The starting design was a 92-residue minibinder that laid its first and fourth helices against a GntR family transcriptional regulator from Actinomycetes. All structures and binding effects described here are predictions from modeling, not measurements.

Target sequence: MIEWRADLPRWQQVANIVRRRIESGEYPAGRMLTERALAEEFGVAYTTIRKATKWLREQGHIYTRPYLGSFVGPEPTDDDESSPANGSGEA

Starting binder: SFRKIYRIVDETLDKVLEDEAKGLASKAKLQEYLNLMHEYIEAFISELKRQGKSTKEGEENKKKIEELAKQGPTVDVIGEIAGIIRDAARAQ

In silico complex, binder last:
Amino acid sequence: MIEWRADLPRWQQVANIVRRRIESGEYPAGRMLTERALAEEFGVAYTTIRKATKWLREQGHIYTRPYLGSFVGPEPTDDDESSPANGSGEA
Amino acid sequence: SFRKIYRIVDETLDKVLEDEAKGLASKAKLQEYLNLMHEYIEAFISELKRQGKSTKEGEENKKKIEELAKQGPTVDVIGEIAGIIRDAARAQ
């Protein structure tokens, strides 16, 4: 059960919890993290999850494949075949 | 295409969050972003029609988006709407 601290933004508290789960192995490398599922689990706005996952990506804890989703890091580097289709995920 | 719709929705949400972080997310600007999201769900439904697919789920999502928009032009409302459109586009 999540009891929110008033002296920290909720997005940071979510990010800290997810980081601890990644570090402990509760979320193993390659696990997909869907923003919708996290928002439902934590009972927070979608944008709160989006801020948390952005921070986690910037810290190297998750990586994103546009259109596919976000995944627990480290990002695979051998023959990186996880790239999005033909446009490399951009216009 | 559905990938292009996904991409523009995702990019627009990133811009919303950037504006919020910079203190630039006025109500007027957030209303403009809401209007863009309405255009994106319309584009999603149009792409379904172009591909000969049922539009029933798309129309249901449009109704959800319109109800959310009644809560006002806030970052959280826009984020929820963006999530609905992204999820629908990815499911195609």

From helix 1, the binder's Asp10 and Asp14 formed salt bridges with the target's Arg50, and Glu20 with its Lys51. Binder Leu13 and Leu17 covered target Tyr46, Thr47 and Arg50, while Arg3 and Tyr6 lay against the target's loop residue Tyr67. From helix 4, Glu80 and Asp87 paired with the target's Arg36. Each variant was compared with the template, the best design up to that point.

Predicted binding after H38F was about the same. Neither histidine nor phenylalanine at this helix 2 position made steady contact with the target, and the mutation was not kept.

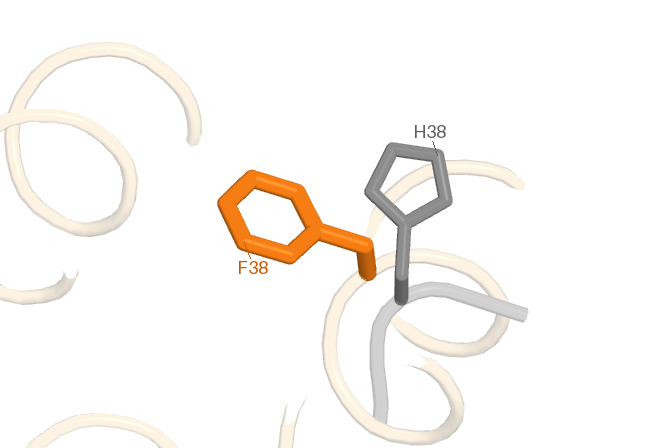
H38F, with the old side chain gray and the new one orange; target residues, blue in these close-ups, are too distant to appear. Dashes in these pictures mark polar contacts in a single prediction; some don't hold up in repeat predictions, and the text doesn't count them.

The modeled effect of D76H on binding was strongly negative. Asp76, on helix 4, had rested against the target's Ala45 and hydrogen-bonded to its Thr47. With histidine, the binder could not be placed reliably. Losing the negative charge or adding a ring may have been responsible, and aspartate stayed.

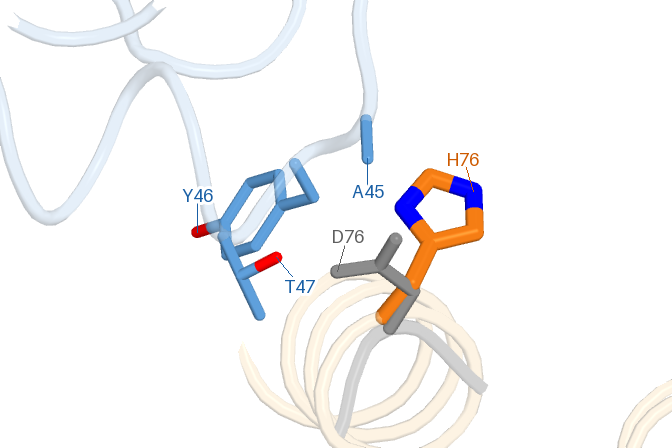
D76H overlaid on the earlier pose, with target Ala45, Tyr46 and Thr47.

With E80L, predicted binding fell far below the template's. Glu80, a turn further along helix 4, had formed a salt bridge with the target's Arg36. Leucine cannot pair with arginine in this way, which probably explains why no convincing complex emerged. Glutamate was retained.

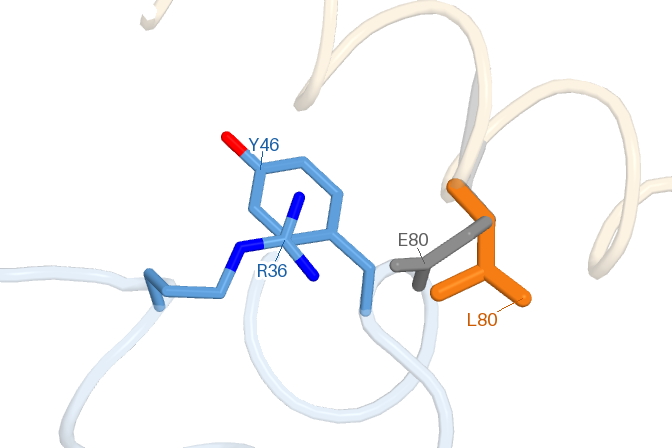
E80L overlaid on the earlier pose, with target Arg36 and Tyr46.

Binding after G83A was predicted to be stronger. Gly83 of helix 4 had only grazed the target's Arg36 and Tyr46, whereas alanine settled against Tyr46. The added methyl group apparently filled a small gap in this template, and the variant became the new one.

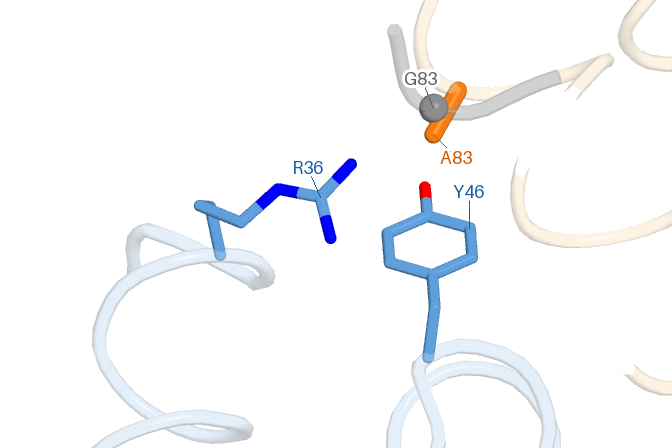
G83A with target Arg36 and Tyr46.

The computed effect of Q51R was neutral. Glutamine at this helix 2 position had no lasting contact with the target, and arginine found no partner either. The template was unchanged.

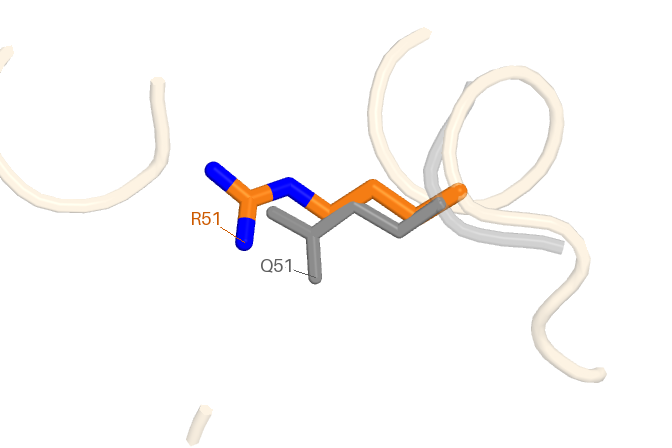
Q51R, with the old binder overlaid on the new pose and no target residue near enough to draw.

D10E moved predicted binding neither up nor down. The longer acid on helix 1 kept the salt bridge to the target's Arg50 but lost a backbone hydrogen bond to it, while the binder's Tyr6 gained one to the backbone of target Tyr67. Either acid seemed adequate, and Asp10 stayed.

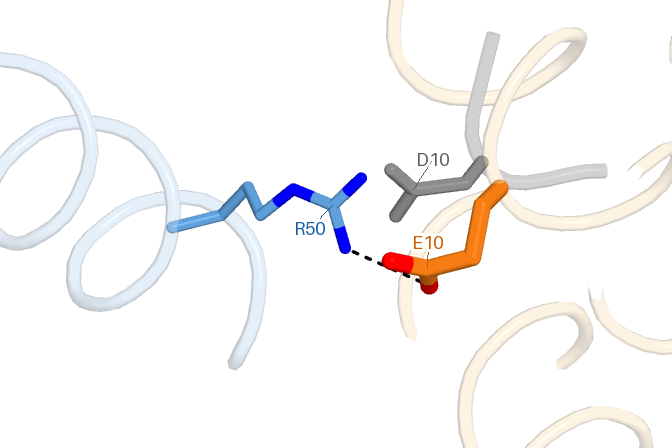
D10E with target Arg50.

Modeled binding after N61D and A83G together was weaker, so neither was kept. Position 61, on helix 3, made no steady target contact before or after. Glycine at 83 gave up the packing against target Tyr46, and the binder's Arg86 lost its hydrogen bond to that tyrosine. Since G83A alone had helped, its reversal was the likely cause.

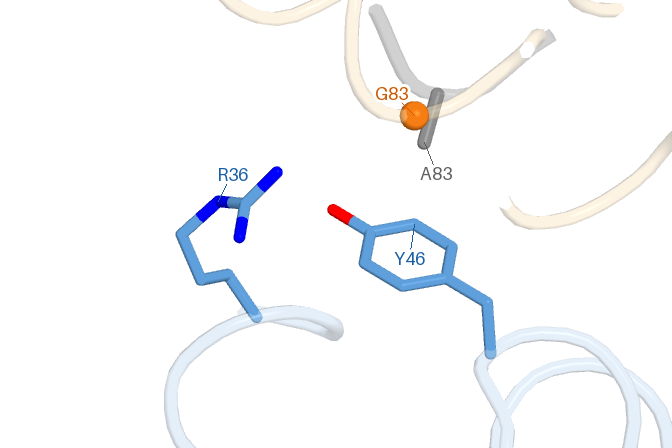
A83G with target Arg36 and Tyr46.

The predicted effect of D76Q was sharply negative, and it was discarded. The aspartate's contacts with target Ala45 and Thr47 gave way to an uncertain binding mode. Glutamine can hydrogen-bond and has no ring, so this result pointed toward the missing charge as the problem shared with histidine.

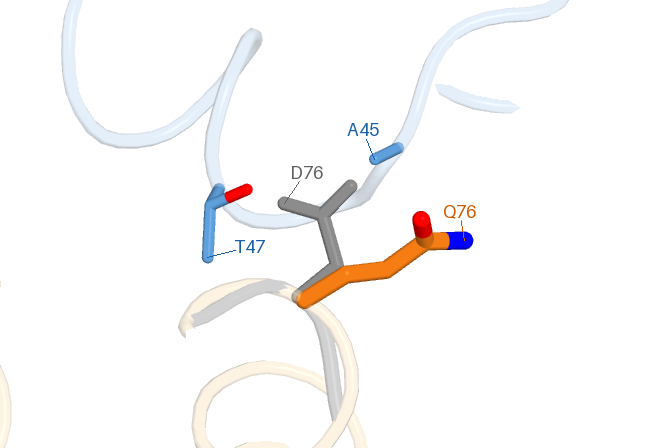
D76Q overlaid on the earlier pose, with target Ala45 and Thr47.

R3F left computed binding level with the template. Phenylalanine near the start of helix 1 leaned on the target's Tyr67 as arginine had, and binder Tyr6 gained a hydrogen bond to the Tyr67 backbone. An aromatic ring offered no evident advantage and was not adopted.

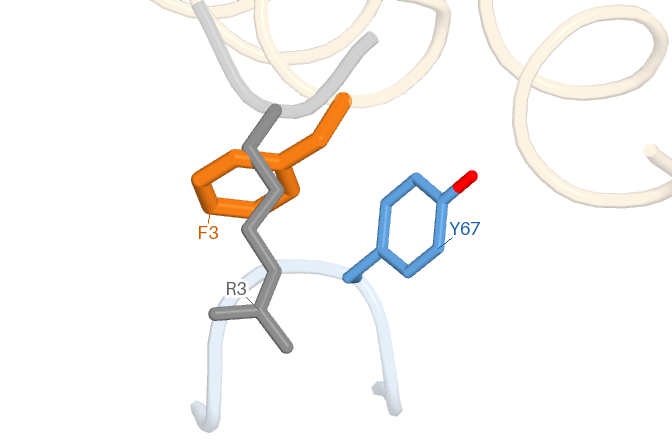
R3F with target Tyr67.

Predicted binding after R90H was essentially unchanged. Near the end of helix 4, Arg90 had touched the target's Tyr67 and hydrogen-bonded to the backbone of its Leu68. Histidine kept only the Tyr67 contact, suggesting that the bond contributed little. Arginine remained.

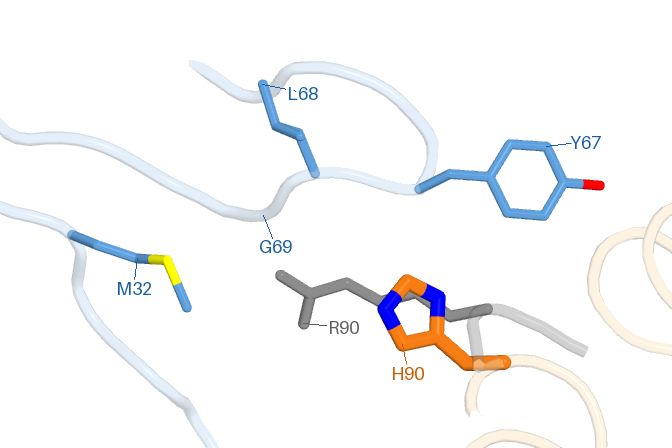
R90H with target Met32, Tyr67, Leu68 and Gly69.

The modeled effect of L17M with A83D was strongly negative, and both were dropped. Binder Leu17 had lain across target Thr47, Arg50 and Lys51, and Ala83 against Tyr46, but the variant had no dependable pose. Burying a carboxylate beside the tyrosine could be costly, although the methionine's share could not be separated.

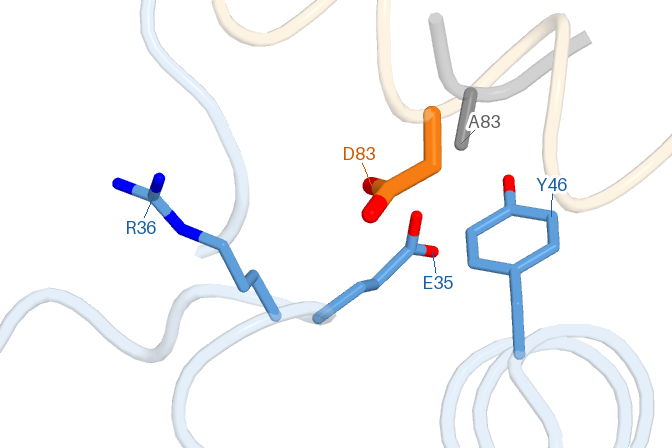
A83D with target Glu35, Arg36 and Tyr46.

R3K with R86L raised predicted binding above the template's. Lysine at 3 preserved the contact with target Tyr67. On helix 4, Arg86 had formed a salt bridge with the target's Glu35 and a hydrogen bond with Tyr46, but sat close to the like-charged Arg50. Leucine instead made nonpolar contact with Tyr46. Relief of repulsion and better packing were plausible reasons for the gain, though neither mutation was tested alone. Both entered the template.

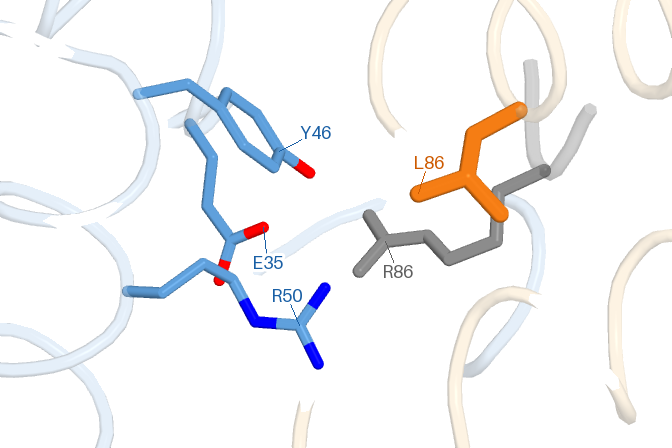
R86L with target Glu35, Tyr46 and Arg50.

Binding after D76E was predicted to be about the same, and it was not adopted. Glutamate lost the hydrogen bond to target Thr47 and only brushed that residue and Ala45. Set beside the histidine and glutamine results, this suggested that negative charge mattered more here than the particular contacts.

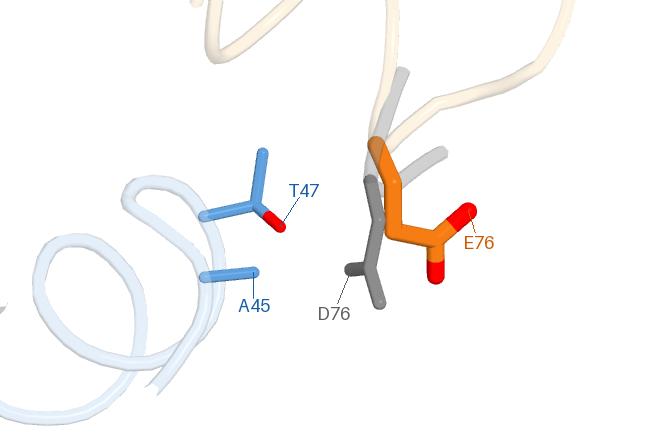
D76E with target Ala45 and Thr47.

The computed effect of R90H on this newer template was neutral. Both arginine and histidine hydrogen-bonded to the backbone of target Tyr67, while binder Asp10 lost its backbone hydrogen bond to target Arg50. Position 90 again appeared tolerant, and arginine stayed.

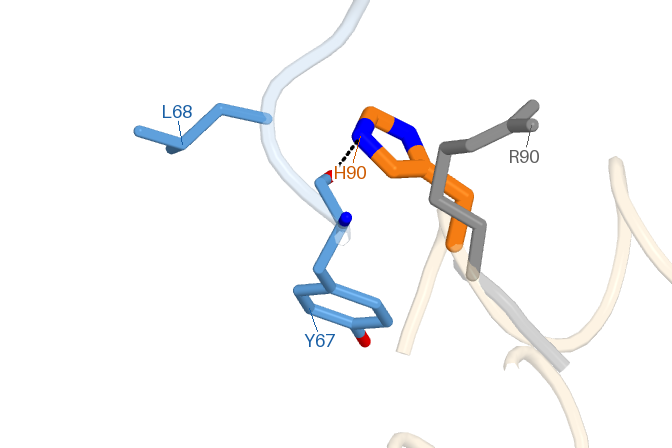
R90H with target Tyr67 and Leu68.

With E80K and D87E, predicted binding dropped steeply, and neither was kept. Glu80 had been hydrogen-bonded to the backbone of target Tyr46, but lysine made no steady contact. Glu87 retained the salt bridge to target Arg36 without the aspartate's close packing. Binder Asp76 also lost its hold on target Ala45 and Thr47, and Asp10 its backbone bond to Arg50. Given the E80L result, the charge reversal near Arg36 was the likelier culprit.

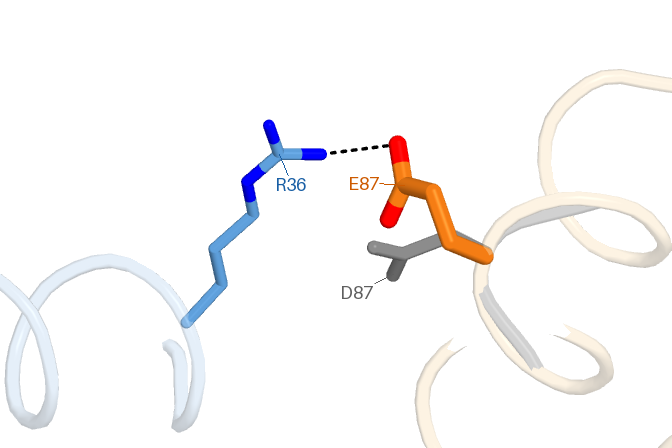
D87E with target Arg36.

Modeled binding after A83G alone was stronger. Glycine again only skimmed target Arg36 and Tyr46, but binder Glu80 traded its hydrogen bond to the Tyr46 backbone for a salt bridge with Arg36. Asp10 lost its backbone bond to target Arg50. Alanine had been preferred alongside Arg86; with Leu86 now covering the tyrosine, the methyl group may have become unnecessary and hindered the Glu80 pairing. Glycine returned to the template.

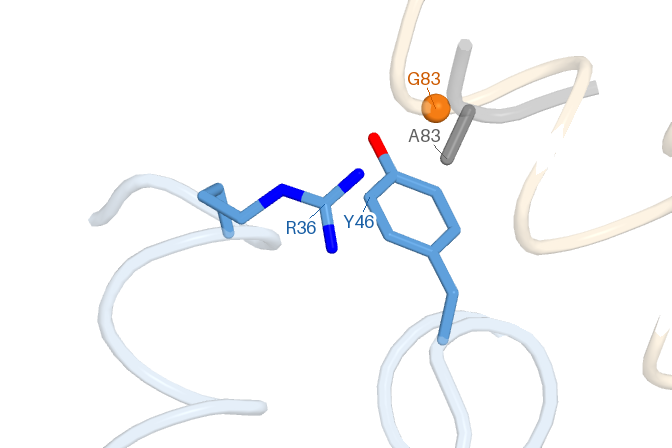
A83G with target Arg36 and Tyr46.

The predicted effect of D76E with I84Q was positive, and both were carried forward. Glu76 loosened the contacts with target Ala45 and Thr47, while position 84 on helix 4 stayed at the fringe of target Arg36 as either residue. The contacts did not explain the gain. D76E had been neutral before, but on a different template, so I84Q could not be given sole credit.

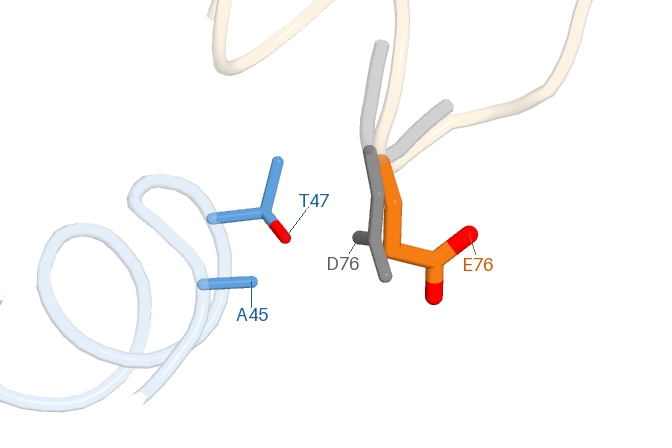
D76E with target Ala45 and Thr47.

G83Y sent computed binding far below the template's, and it was rejected. Where glycine had made only glancing contact, tyrosine pressed against target Arg36 and Tyr46 and hydrogen-bonded to the latter. However, binder Leu13 lost its contact with Tyr46, and Glu80 its salt bridge to Arg36. The ring probably wedged the surfaces apart at a site with room only for a small residue.

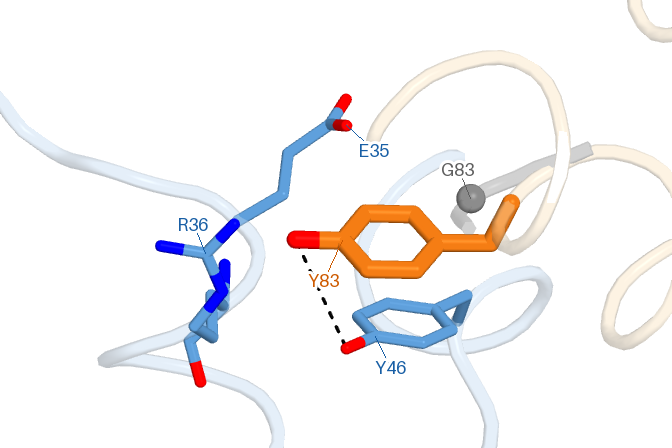
G83Y with target Glu35, Arg36 and Tyr46.

The best design overall therefore carried R3K, D76E, I84Q and R86L, with glycine back at 83. It had a confidently modeled interface and was predicted to bind far better than the starting design.

Final binder: SFKKIYRIVDETLDKVLEDEAKGLASKAKLQEYLNLMHEYIEAFISELKRQGKSTKEGEENKKKIEELAKQGPTVEVIGEIAGQILDAARAQ

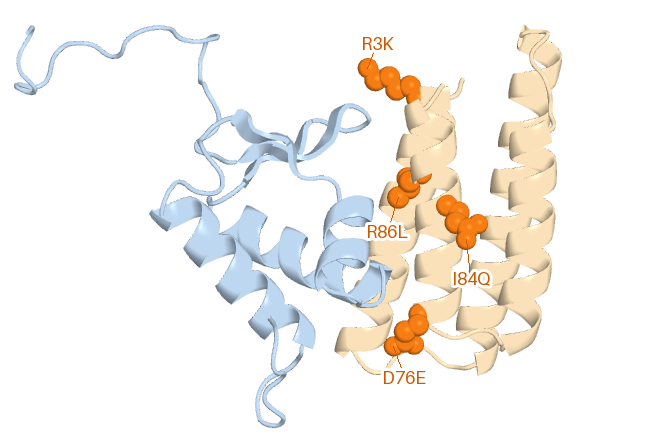
The final complex, with the target pale blue, the binder pale orange and side chains that differ from the start as orange spheres.

Taken together, the predictions favored a binder that met this target's basic residues with acids: binder positions 10 and 14 at Arg50, 20 at Lys51, and 80 and 87 at Arg36. Of these, only 10 and 80 were varied alone; the first accepted either acid, while the second suffered badly as leucine. Position 76, beside target Ala45 and Thr47, also called for aspartate or glutamate. Between the charges, binder Leu13, Leu17 and Val75 supplied nonpolar cover around target Tyr46 and Thr47, and the best design had leucine at 86 in place of an arginine near target Arg50.

Position 83 was best kept small, with alanine favored in the earlier template and glycine once Lys3 and Leu86 were present. Binder positions 3 and 90, beside target Tyr67, tolerated change, and the mutations at 38 and 51, away from the interface, gained nothing. The models argued against removing the acid at 76 or 80, and against placing bulk, or probably charge, at 83.